Researcher: The target is a bacterial homolog of the transcriptional repressor SmtB: MSDCQRPNRPESLPPEHIPRVEELQTVSVLFKQLSDASRLRIFWLLCHCEACGTELAGIVEMTPPAVAHHLRLLRSSHLLVSRREGKEVYYRAADTAQSQALHHMIEEMVEISCPRDGRR

The starting nanobody, numbered sequentially along its chain, is: QLQLVESGGGLVQPGGSLRLSCEASGFTVSLYTMYWYRQAPGKQRELVAFIDKDGVPVYADSVKGRFTISRDNAKNTVYLQMNSLRPEDTAIYYCVTVIERGGEYPRYWGKGTPVTVSS

Predicted structure:
């Protein structure tokens, strides 16, 4: 009964005006990596270096299991690549558009929030 | 013919200072992340500090506030200024970099420079 009054010709907007829900869900998954300051810091470090979990633990003042947890989340989101060298697994940020965009956004948002050299 | 040559190590009293140098040849230090590692006898090697391509330094918790990594691009040299040295800083210090070649990421190590901190 109530459905008989809907318009039969929905207004369509060009895609560049309104992203589709599916596109926003994909972006939302990438932004979830930003929801934890420790994970954000680990990702940032791996944009600037290659390191294994125990080395990262010594830099970020966390236990190795806590670092391993964040590395698993970042890797499952395809933001990191890894390679084995001897007994260790070394990580670095993936060379992908998504990783580069997140890295750039982190640096810009940090500069906006905590400017280092804009106030002499 | 990549080479990394560390120098400046030695024997120093607790509380003292040393400045390590890493002179690079065969590549330009400002194009790569440069690392300082250390390894004490019987222990695993430890990442101490790095400086990335943009000159951003990062330190391990154990040395933060006491060590300073820097570079001089004109001399193609990286430095580690070590202040307030402690006996636990005793180790061989290595200069390291990673240079991508053919889809692989080999690590290049210097020969190391020994640092001993003891009274």
């Amino acid at each position: 009964m109530s459905d008989c009054q809907r318009p039969n010709r929905p207004e369509s907007l060009p895609p560049e005006h309104i992203p589709r829900v599916e596109e926003l869900q994909t972006v939302s998954v990438l932004f979830k990596q930003l929801s934890d300051a420790s994970r954000l810091r680990i990702f940032w470090l791996l944009c600037h270096c290659e390191a294994c979990g125990t080395e990262l633990a010594g830099i970020v003042e966390m236990t190795p299991p806590a670092v391993a947890h964040h590395l698993r989340l970042l890797r499952s989101s395809h933001l990191l690549v890894s390679r084995r060298e001897g007994k260790e697994v070394y990580y670095r940020a993936a060379d992908t558009a998504q990783s580069q965009a997140l890295h750039h956004m982190i640096e810009e948002m940090v500069e906006i929030s905590c400017p280092r050299d804009g106030r002499r | 013919q990549l080479q990394l040559v560390e120098s400046g190590g030695g024997l120093v009293q607790p509380g003292g200072s040393l400045r390590l140098s890493c002179e690079a040849s065969g590549f330009t230090v400002s194009l790569y992340t440069m690392y300082w590692y250390r390894q004490a006898p019987g222990k695993q090697r430890e990442l101490v500090a790095f400086i990335d391509k943009d000159g951003v330094p990062v330190y391990a918790d154990s040395v933060k506030g006491r060590f300073t990594i820097s570079r001089d691009n004109a001399k193609n040299t990286v430095y580690l200024q070590m202040n307030s040295l402690r006996p636990e800083d005793t180790a061989i210090y290595y200069c390291v970099t990673v240079i991508e070649r053919g889809g692989e990421y080999p690590r290049y190590w210097g020969k190391g420079t020994p640092v001993t901190v003891s009274s």

Modeller: All structures and outcomes here are computed rather than measured, with each effect resting on how a predicted interface is rated.

Researcher: Does Y32N+Y105D in the binder leave binding intact?

Modeller: Yes, and it improves predicted binding, so this design becomes the parent for the next step. Binder position 32 makes no steady contact either way. Tyr105 lay against target Arg83 and Arg92 and hydrogen-bonded to both. Asp105 instead forms a salt bridge with Arg83, though it sits near target Glu85. Binder Pro106 gains contact with Arg83, while Val56 leaves target Trp44. An acid plausibly suits these arginines, but neither substitution is tested alone.

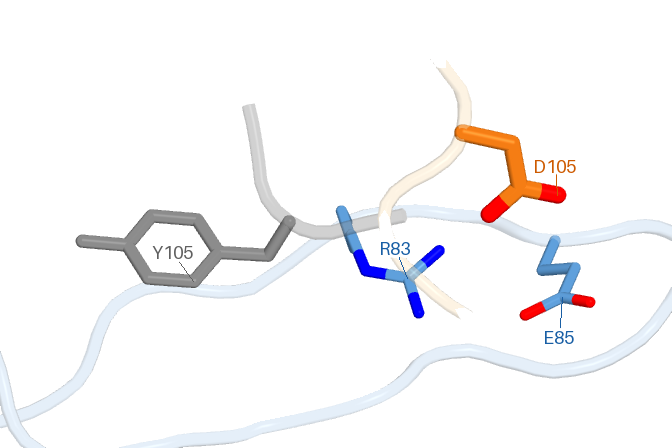
Y105D beside target Arg83 and Glu85, with the old binder laid onto the new pose, the old side chain gray, the new one orange and target residues blue. These views use one predicted model apiece and draw its polar contacts as dashes; the text follows the consensus of the predictions, so the two can differ.

Researcher: What is the expected outcome of Y35H relative to the parent?

Modeller: Binding is likely to be greatly impaired, so the parent stays. Tyr35, in the binder's CDR1, rests on target Cys49 and hydrogen-bonds to the backbone of target Glu50. The variant has no reliable pose, so I can only infer that the shorter histidine cannot make both contacts.

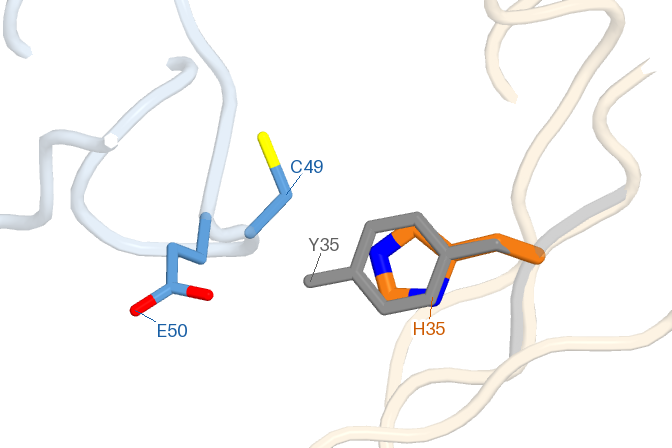
Y35H laid onto the parent's pose, with target Cys49 and Glu50.

Researcher: What does T33Y do to binding?

Modeller: It sharply weakens predicted binding and is dropped. Thr33, also in CDR1, hydrogen-bonds to the backbone of target His48, and the variant cannot be placed with confidence. A bulky ring may not fit where a short side chain approaches the target's main chain.

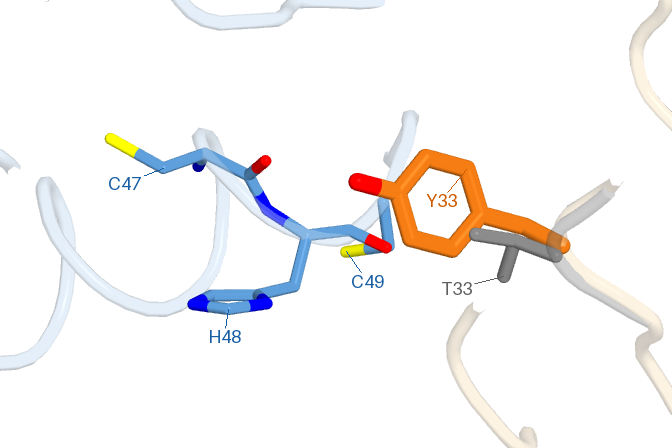
T33Y laid onto the parent's pose, with target Cys47, His48 and Cys49.

Researcher: Will the target be bound less tightly after P106S?

Modeller: No, more tightly in the prediction, and Ser106 is carried forward. Pro106 in CDR3 leaned on target Arg83, whereas serine only grazes Arg83 and Glu85. Its neighbour Asp105 now nestles against Arg83 and hydrogen-bonds to it through the backbone, trading an unfavorable approach to target Glu85 for one to target Glu50. Binder Arg107 loses a salt bridge with Glu85. Removing the rigid proline may let the loop settle better.

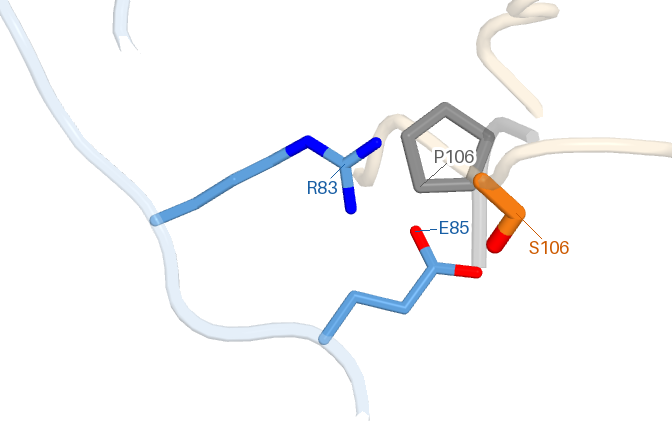
P106S with target Arg83 and Glu85.

Researcher: Does P57I give the target a stronger partner than the parent?

Modeller: Yes, a stronger predicted partner, which becomes the new parent. Neither residue at this CDR2 position steadily touches the target, but the adjacent Val56 gains contact with target His48. The benefit is probably indirect, through the shape of the loop.

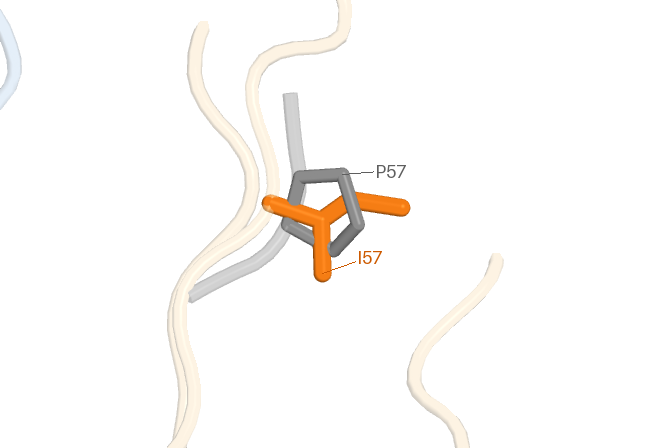
P57I, with no target residue close enough to be drawn.

Researcher: In what direction, if any, would T33S+Y35R move binding?

Modeller: Steeply downward in the prediction, so both are discarded. In the parent, these CDR1 residues hold the target stretch from His48 to Glu50, and the variant has no dependable pose. Serine keeps a hydroxyl, while arginine replaces an aromatic ring with a flexible, charged chain, but their effects cannot be separated.

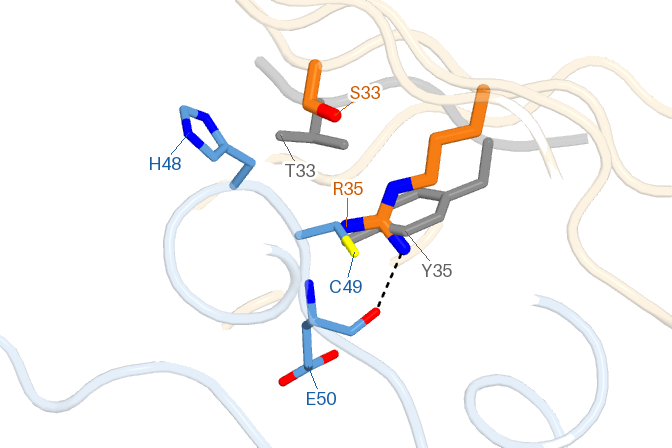
T33S+Y35R with target His48, Cys49 and Glu50.

Researcher: Does binding survive T33G+Y35N intact?

Modeller: No, modelled binding is severely impaired, and the parent stands. Glycine removes the hydroxyl available to the backbone of target His48, and asparagine lacks the ring that covered target Cys49. With no trustworthy pose, lost grip on that stretch is only an inference.

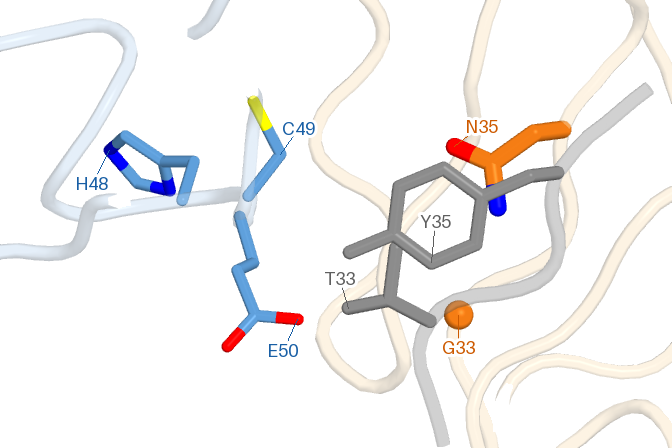
T33G+Y35N with target His48, Cys49 and Glu50.

Researcher: How is T33Y+F50I expected to compare with the parent?

Modeller: It is likely to bind far worse, and is not kept. Tyr33 only brushes target His48, without threonine's hydrogen bond. Phe50 in CDR2 spanned target Leu45, His48 and Cys49, while isoleucine reaches only Cys49. Either loss could matter, and a new salt bridge from binder Glu100 to target Arg92 does not compensate.

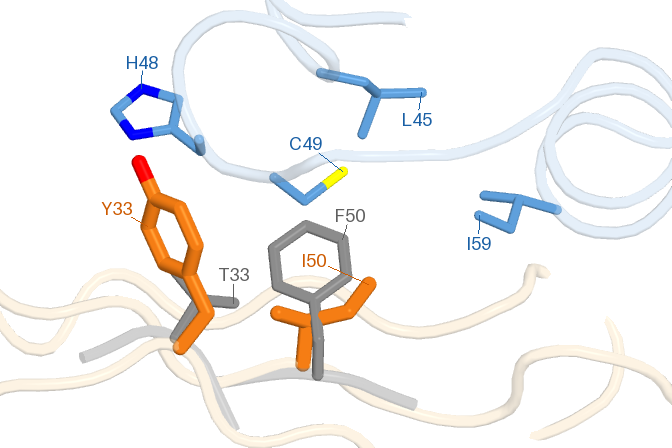
T33Y+F50I with target Leu45, His48, Cys49 and Ile59.

Researcher: What effect does S106D have?

Modeller: Nothing notable; predicted binding holds steady, and the parent keeps Ser106. Where serine hardly touched, aspartate lies against target Arg83, forms a salt bridge with it and makes a backbone hydrogen bond to target Glu85. Binder Glu100 also pairs with target Arg92. However, binder Asp105 loses its packing and hydrogen bond with Arg83, and its like-charged target neighbour becomes Glu85 instead of Glu50. The gains and losses appear to cancel.

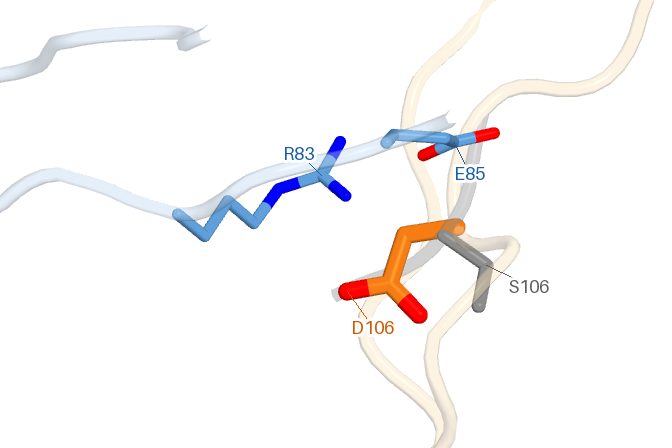
S106D with target Arg83 and Glu85.

Researcher: Will the target be bound less tightly with T33Y on the current parent?

Modeller: Yes, much less tightly by prediction, so Thr33 stays. Tyrosine gives up the hydrogen bond to target His48 and settles on target Cys49, which binder Tyr35 no longer touches. Salt bridges appear from binder Asp61 to target Arg41 and from binder Glu100 to target Arg92, but do not rescue it. The new ring seems to compete with Tyr35 for the same surface.

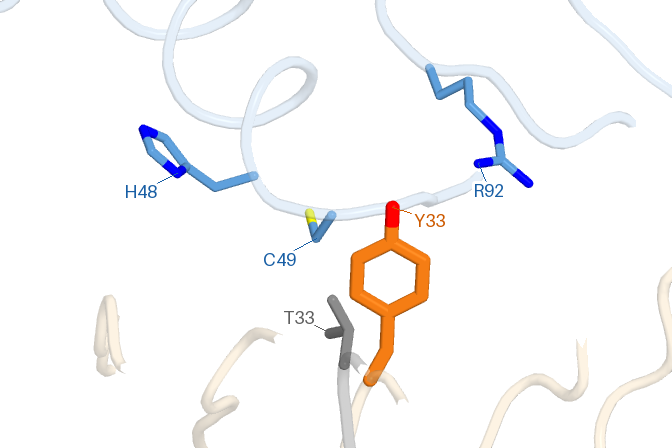
T33Y with target His48, Cys49 and Arg92.

Researcher: Would I57T make the binder a stronger partner?

Modeller: No, an equivalent one as modelled, and Ile57 remains. Neither side chain has a steady target contact. Since polar threonine serves about as well as isoleucine, the earlier gain here may have come from removing proline.

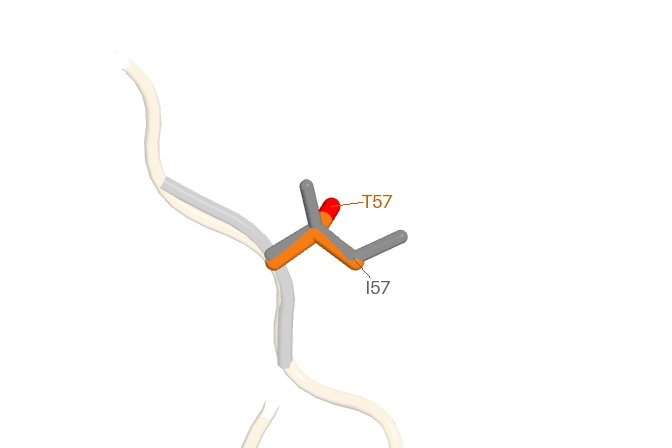
I57T, with no target residue near enough to show.

Researcher: Which way, if at all, would T33V+R107E shift binding?

Modeller: Far downward in the prediction, so the parent is unchanged. Arg107 in CDR3 forms a salt bridge with target Glu50, lies along target Glu85 and Tyr90, and makes a backbone hydrogen bond to Glu85, despite target Arg83 nearby. Glutamate would put a negative charge between those acids, while Val33 lacks a hydroxyl for target His48. No reliable pose emerges, and either substitution could be responsible.

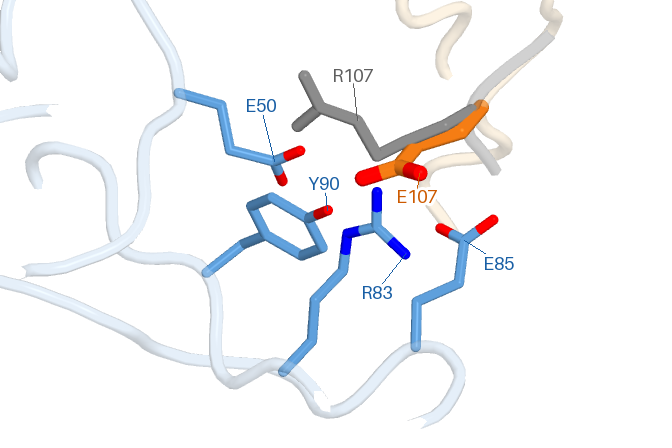
R107E laid onto the parent's pose, with target Glu50, Arg83, Glu85 and Tyr90.

Researcher: Does V98R leave binding intact?

Modeller: No, it impairs predicted binding and is dropped. Val98 in CDR3 sits against target Glu50. Arginine keeps that contact, adds a salt bridge to it and reaches target Arg92, while binder Asp105 gains a salt bridge with target Arg83. But the new positive charge lies near both Arg83 and Arg92, and that repulsion may outweigh the gains.

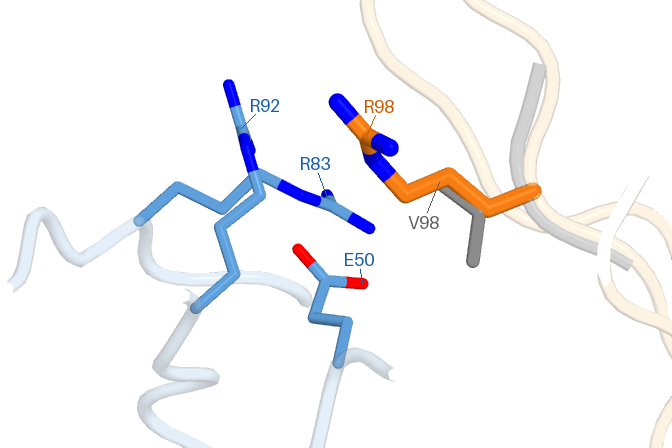
V98R with target Glu50, Arg83 and Arg92.

Researcher: What outcome is expected for V58E+R107H against the parent?

Modeller: Binding is likely to be heavily impaired, and neither is retained. Val58 in CDR2 touches a hydrophobic patch of target Trp44, Leu45 and Ile59, where burying a charge should be costly. Histidine at 107 is short and mostly neutral, a poor replacement for the salt bridge to target Glu50. The variant's placement is uncertain, and the blame cannot be divided.

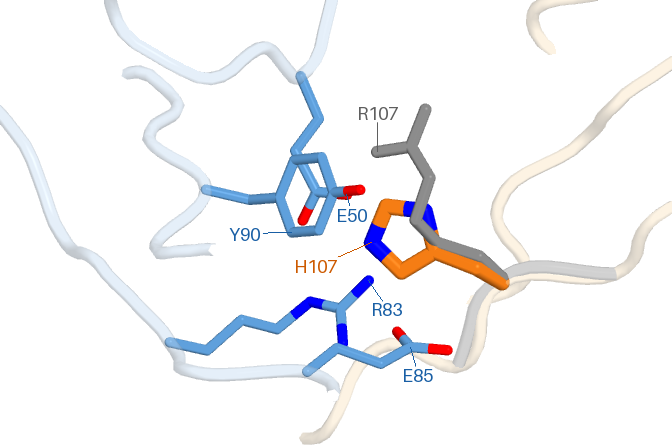
R107H laid onto the parent's pose, with target Glu50, Arg83, Glu85 and Tyr90.

Researcher: What does Y59D do to binding?

Modeller: Very little; computed binding is about the same, and the parent keeps Tyr59. This CDR2 tyrosine only skims target Ile59, and aspartate makes no steady contact. There seems to be little to lose here, even with such different chemistry.

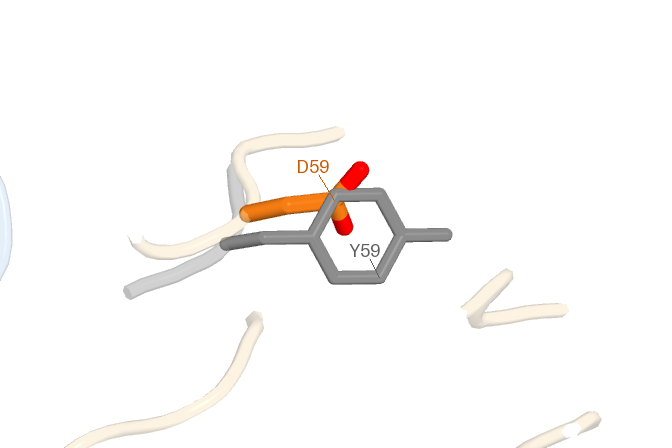
Y59D, with no target residue close enough to be drawn.

Researcher: Will the target be held less tightly after Y59W+R107L?

Modeller: Yes, far less tightly in the prediction, so the pair is set aside. Leucine cannot reproduce Arg107's pairing with target Glu50, and tryptophan adds bulk where Tyr59 scarcely met target Ile59. I suspect the lost arginine, but there is no dependable pose and this step does not isolate it.

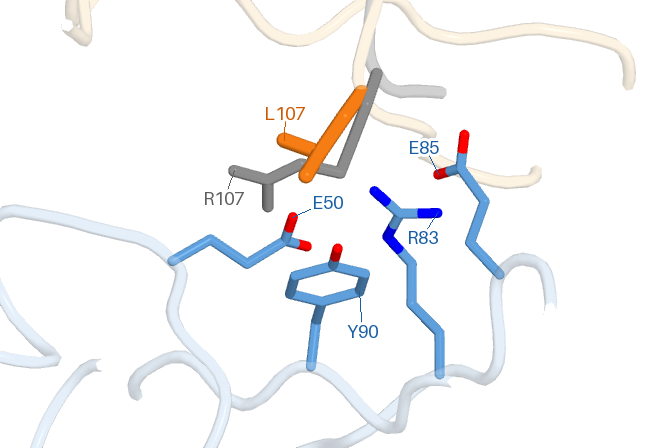
R107L laid onto the parent's pose, with target Glu50, Arg83, Glu85 and Tyr90.

Researcher: Does R107Y give the target a stronger partner?

Modeller: No, a much weaker predicted one, so Arg107 stays. Tyrosine could in principle lie against target Glu85 and Tyr90 as arginine does, but it has no positive charge for target Glu50, and the variant cannot be placed reliably. A need for a long, positive side chain would fit every replacement tried here.

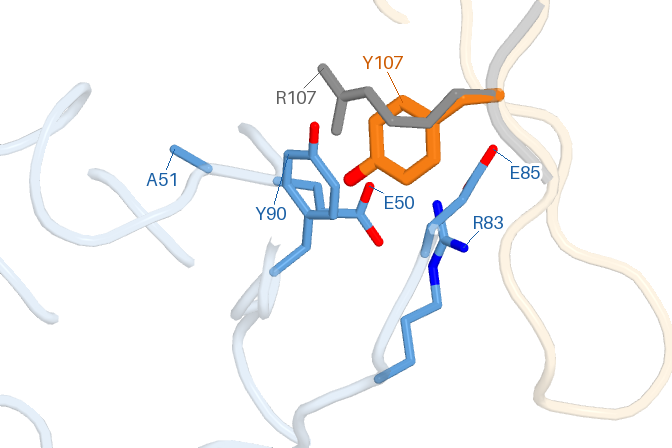
R107Y laid onto the parent's pose, with target Glu50, Ala51, Arg83, Glu85 and Tyr90.

Researcher: In what direction, if any, would Y35H move binding on the current parent?

Modeller: Sharply downward again in the prediction, and Tyr35 is kept. Tyrosine still covers target Cys49 and bonds to the backbone of target Glu50, while histidine again yields no convincing pose. The changes at binder positions 57 and 106 apparently do not ease this dependence.

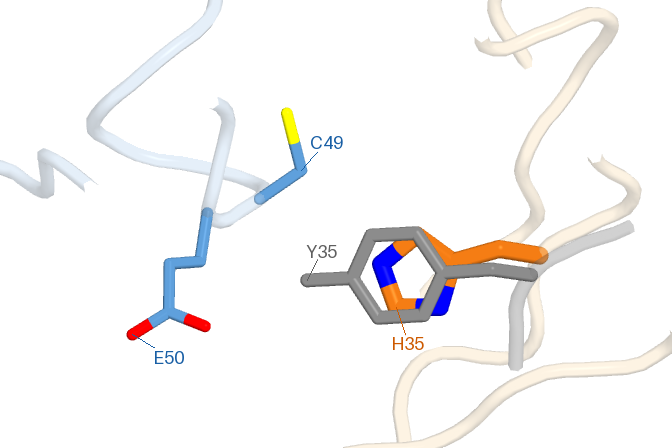
Y35H with target Cys49 and Glu50.

Researcher: Is binding preserved with F50M?

Modeller: No, predicted binding is greatly impaired, so Phe50 stays. Methionine retains the contacts with target His48 and Cys49 but loses target Leu45. Isoleucine lost Leu45 too, which suggests that the breadth of the aromatic ring matters beyond its hydrophobicity.

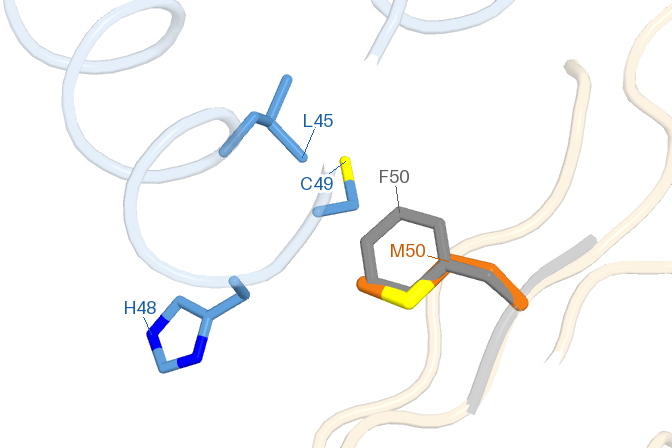
F50M with target Leu45, His48 and Cys49.

Researcher: Which design comes out best overall?

Modeller: The one carrying Y32N+P57I+Y105D+P106S. It is predicted to bind far better than the start, with moderate confidence in its interface. Its sequence is: QLQLVESGGGLVQPGGSLRLSCEASGFTVSLNTMYWYRQAPGKQRELVAFIDKDGVIVYADSVKGRFTISRDNAKNTVYLQMNSLRPEDTAIYYCVTVIERGGEDSRYWGKGTPVTVSS

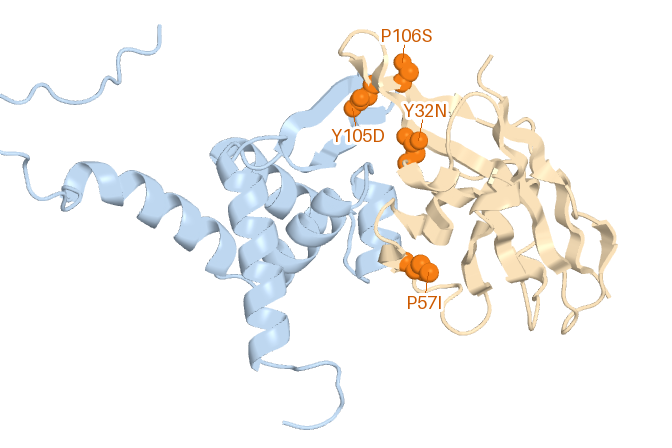
The final complex, with the target pale blue, the binder pale orange and the side chains that differ from the start as orange spheres.

Researcher: What does this target want from a binder?

Modeller: The predictions favor a close fit around target His48, Cys49 and Glu50. On the binder, that means a small hydrogen-bonding threonine at 33, a tyrosine at 35 that both packs and reaches the target's backbone, and a phenylalanine at 50 that extends to target Leu45. They also favor arginine at 107, pairing with Glu50 and lying along target Glu85 and Tyr90.

Around that core, binder Val56, Val58 and Leu47 cover the hydrophobic surface of target Trp44, Leu45 and Ile59. Binder Tyr37, Arg45 and Asp52 hydrogen-bond to target Glu55, Tyr90 and His48, respectively, and Asp105 sits against target Arg83 with a salt bridge to Arg92. None of these binder positions is tested alone, so their individual importance is less certain.

The predictions also favor replacing proline at binder positions 57 and 106, where isoleucine or threonine suits the former and serine or aspartate the latter. They disfavor a bulky ring at 33, histidine at 35, loss of the ring at 50, loss of arginine at 107, and an arginine at 98 close to the target's own. Extra salt bridges elsewhere do not make up for a disrupted core in these models.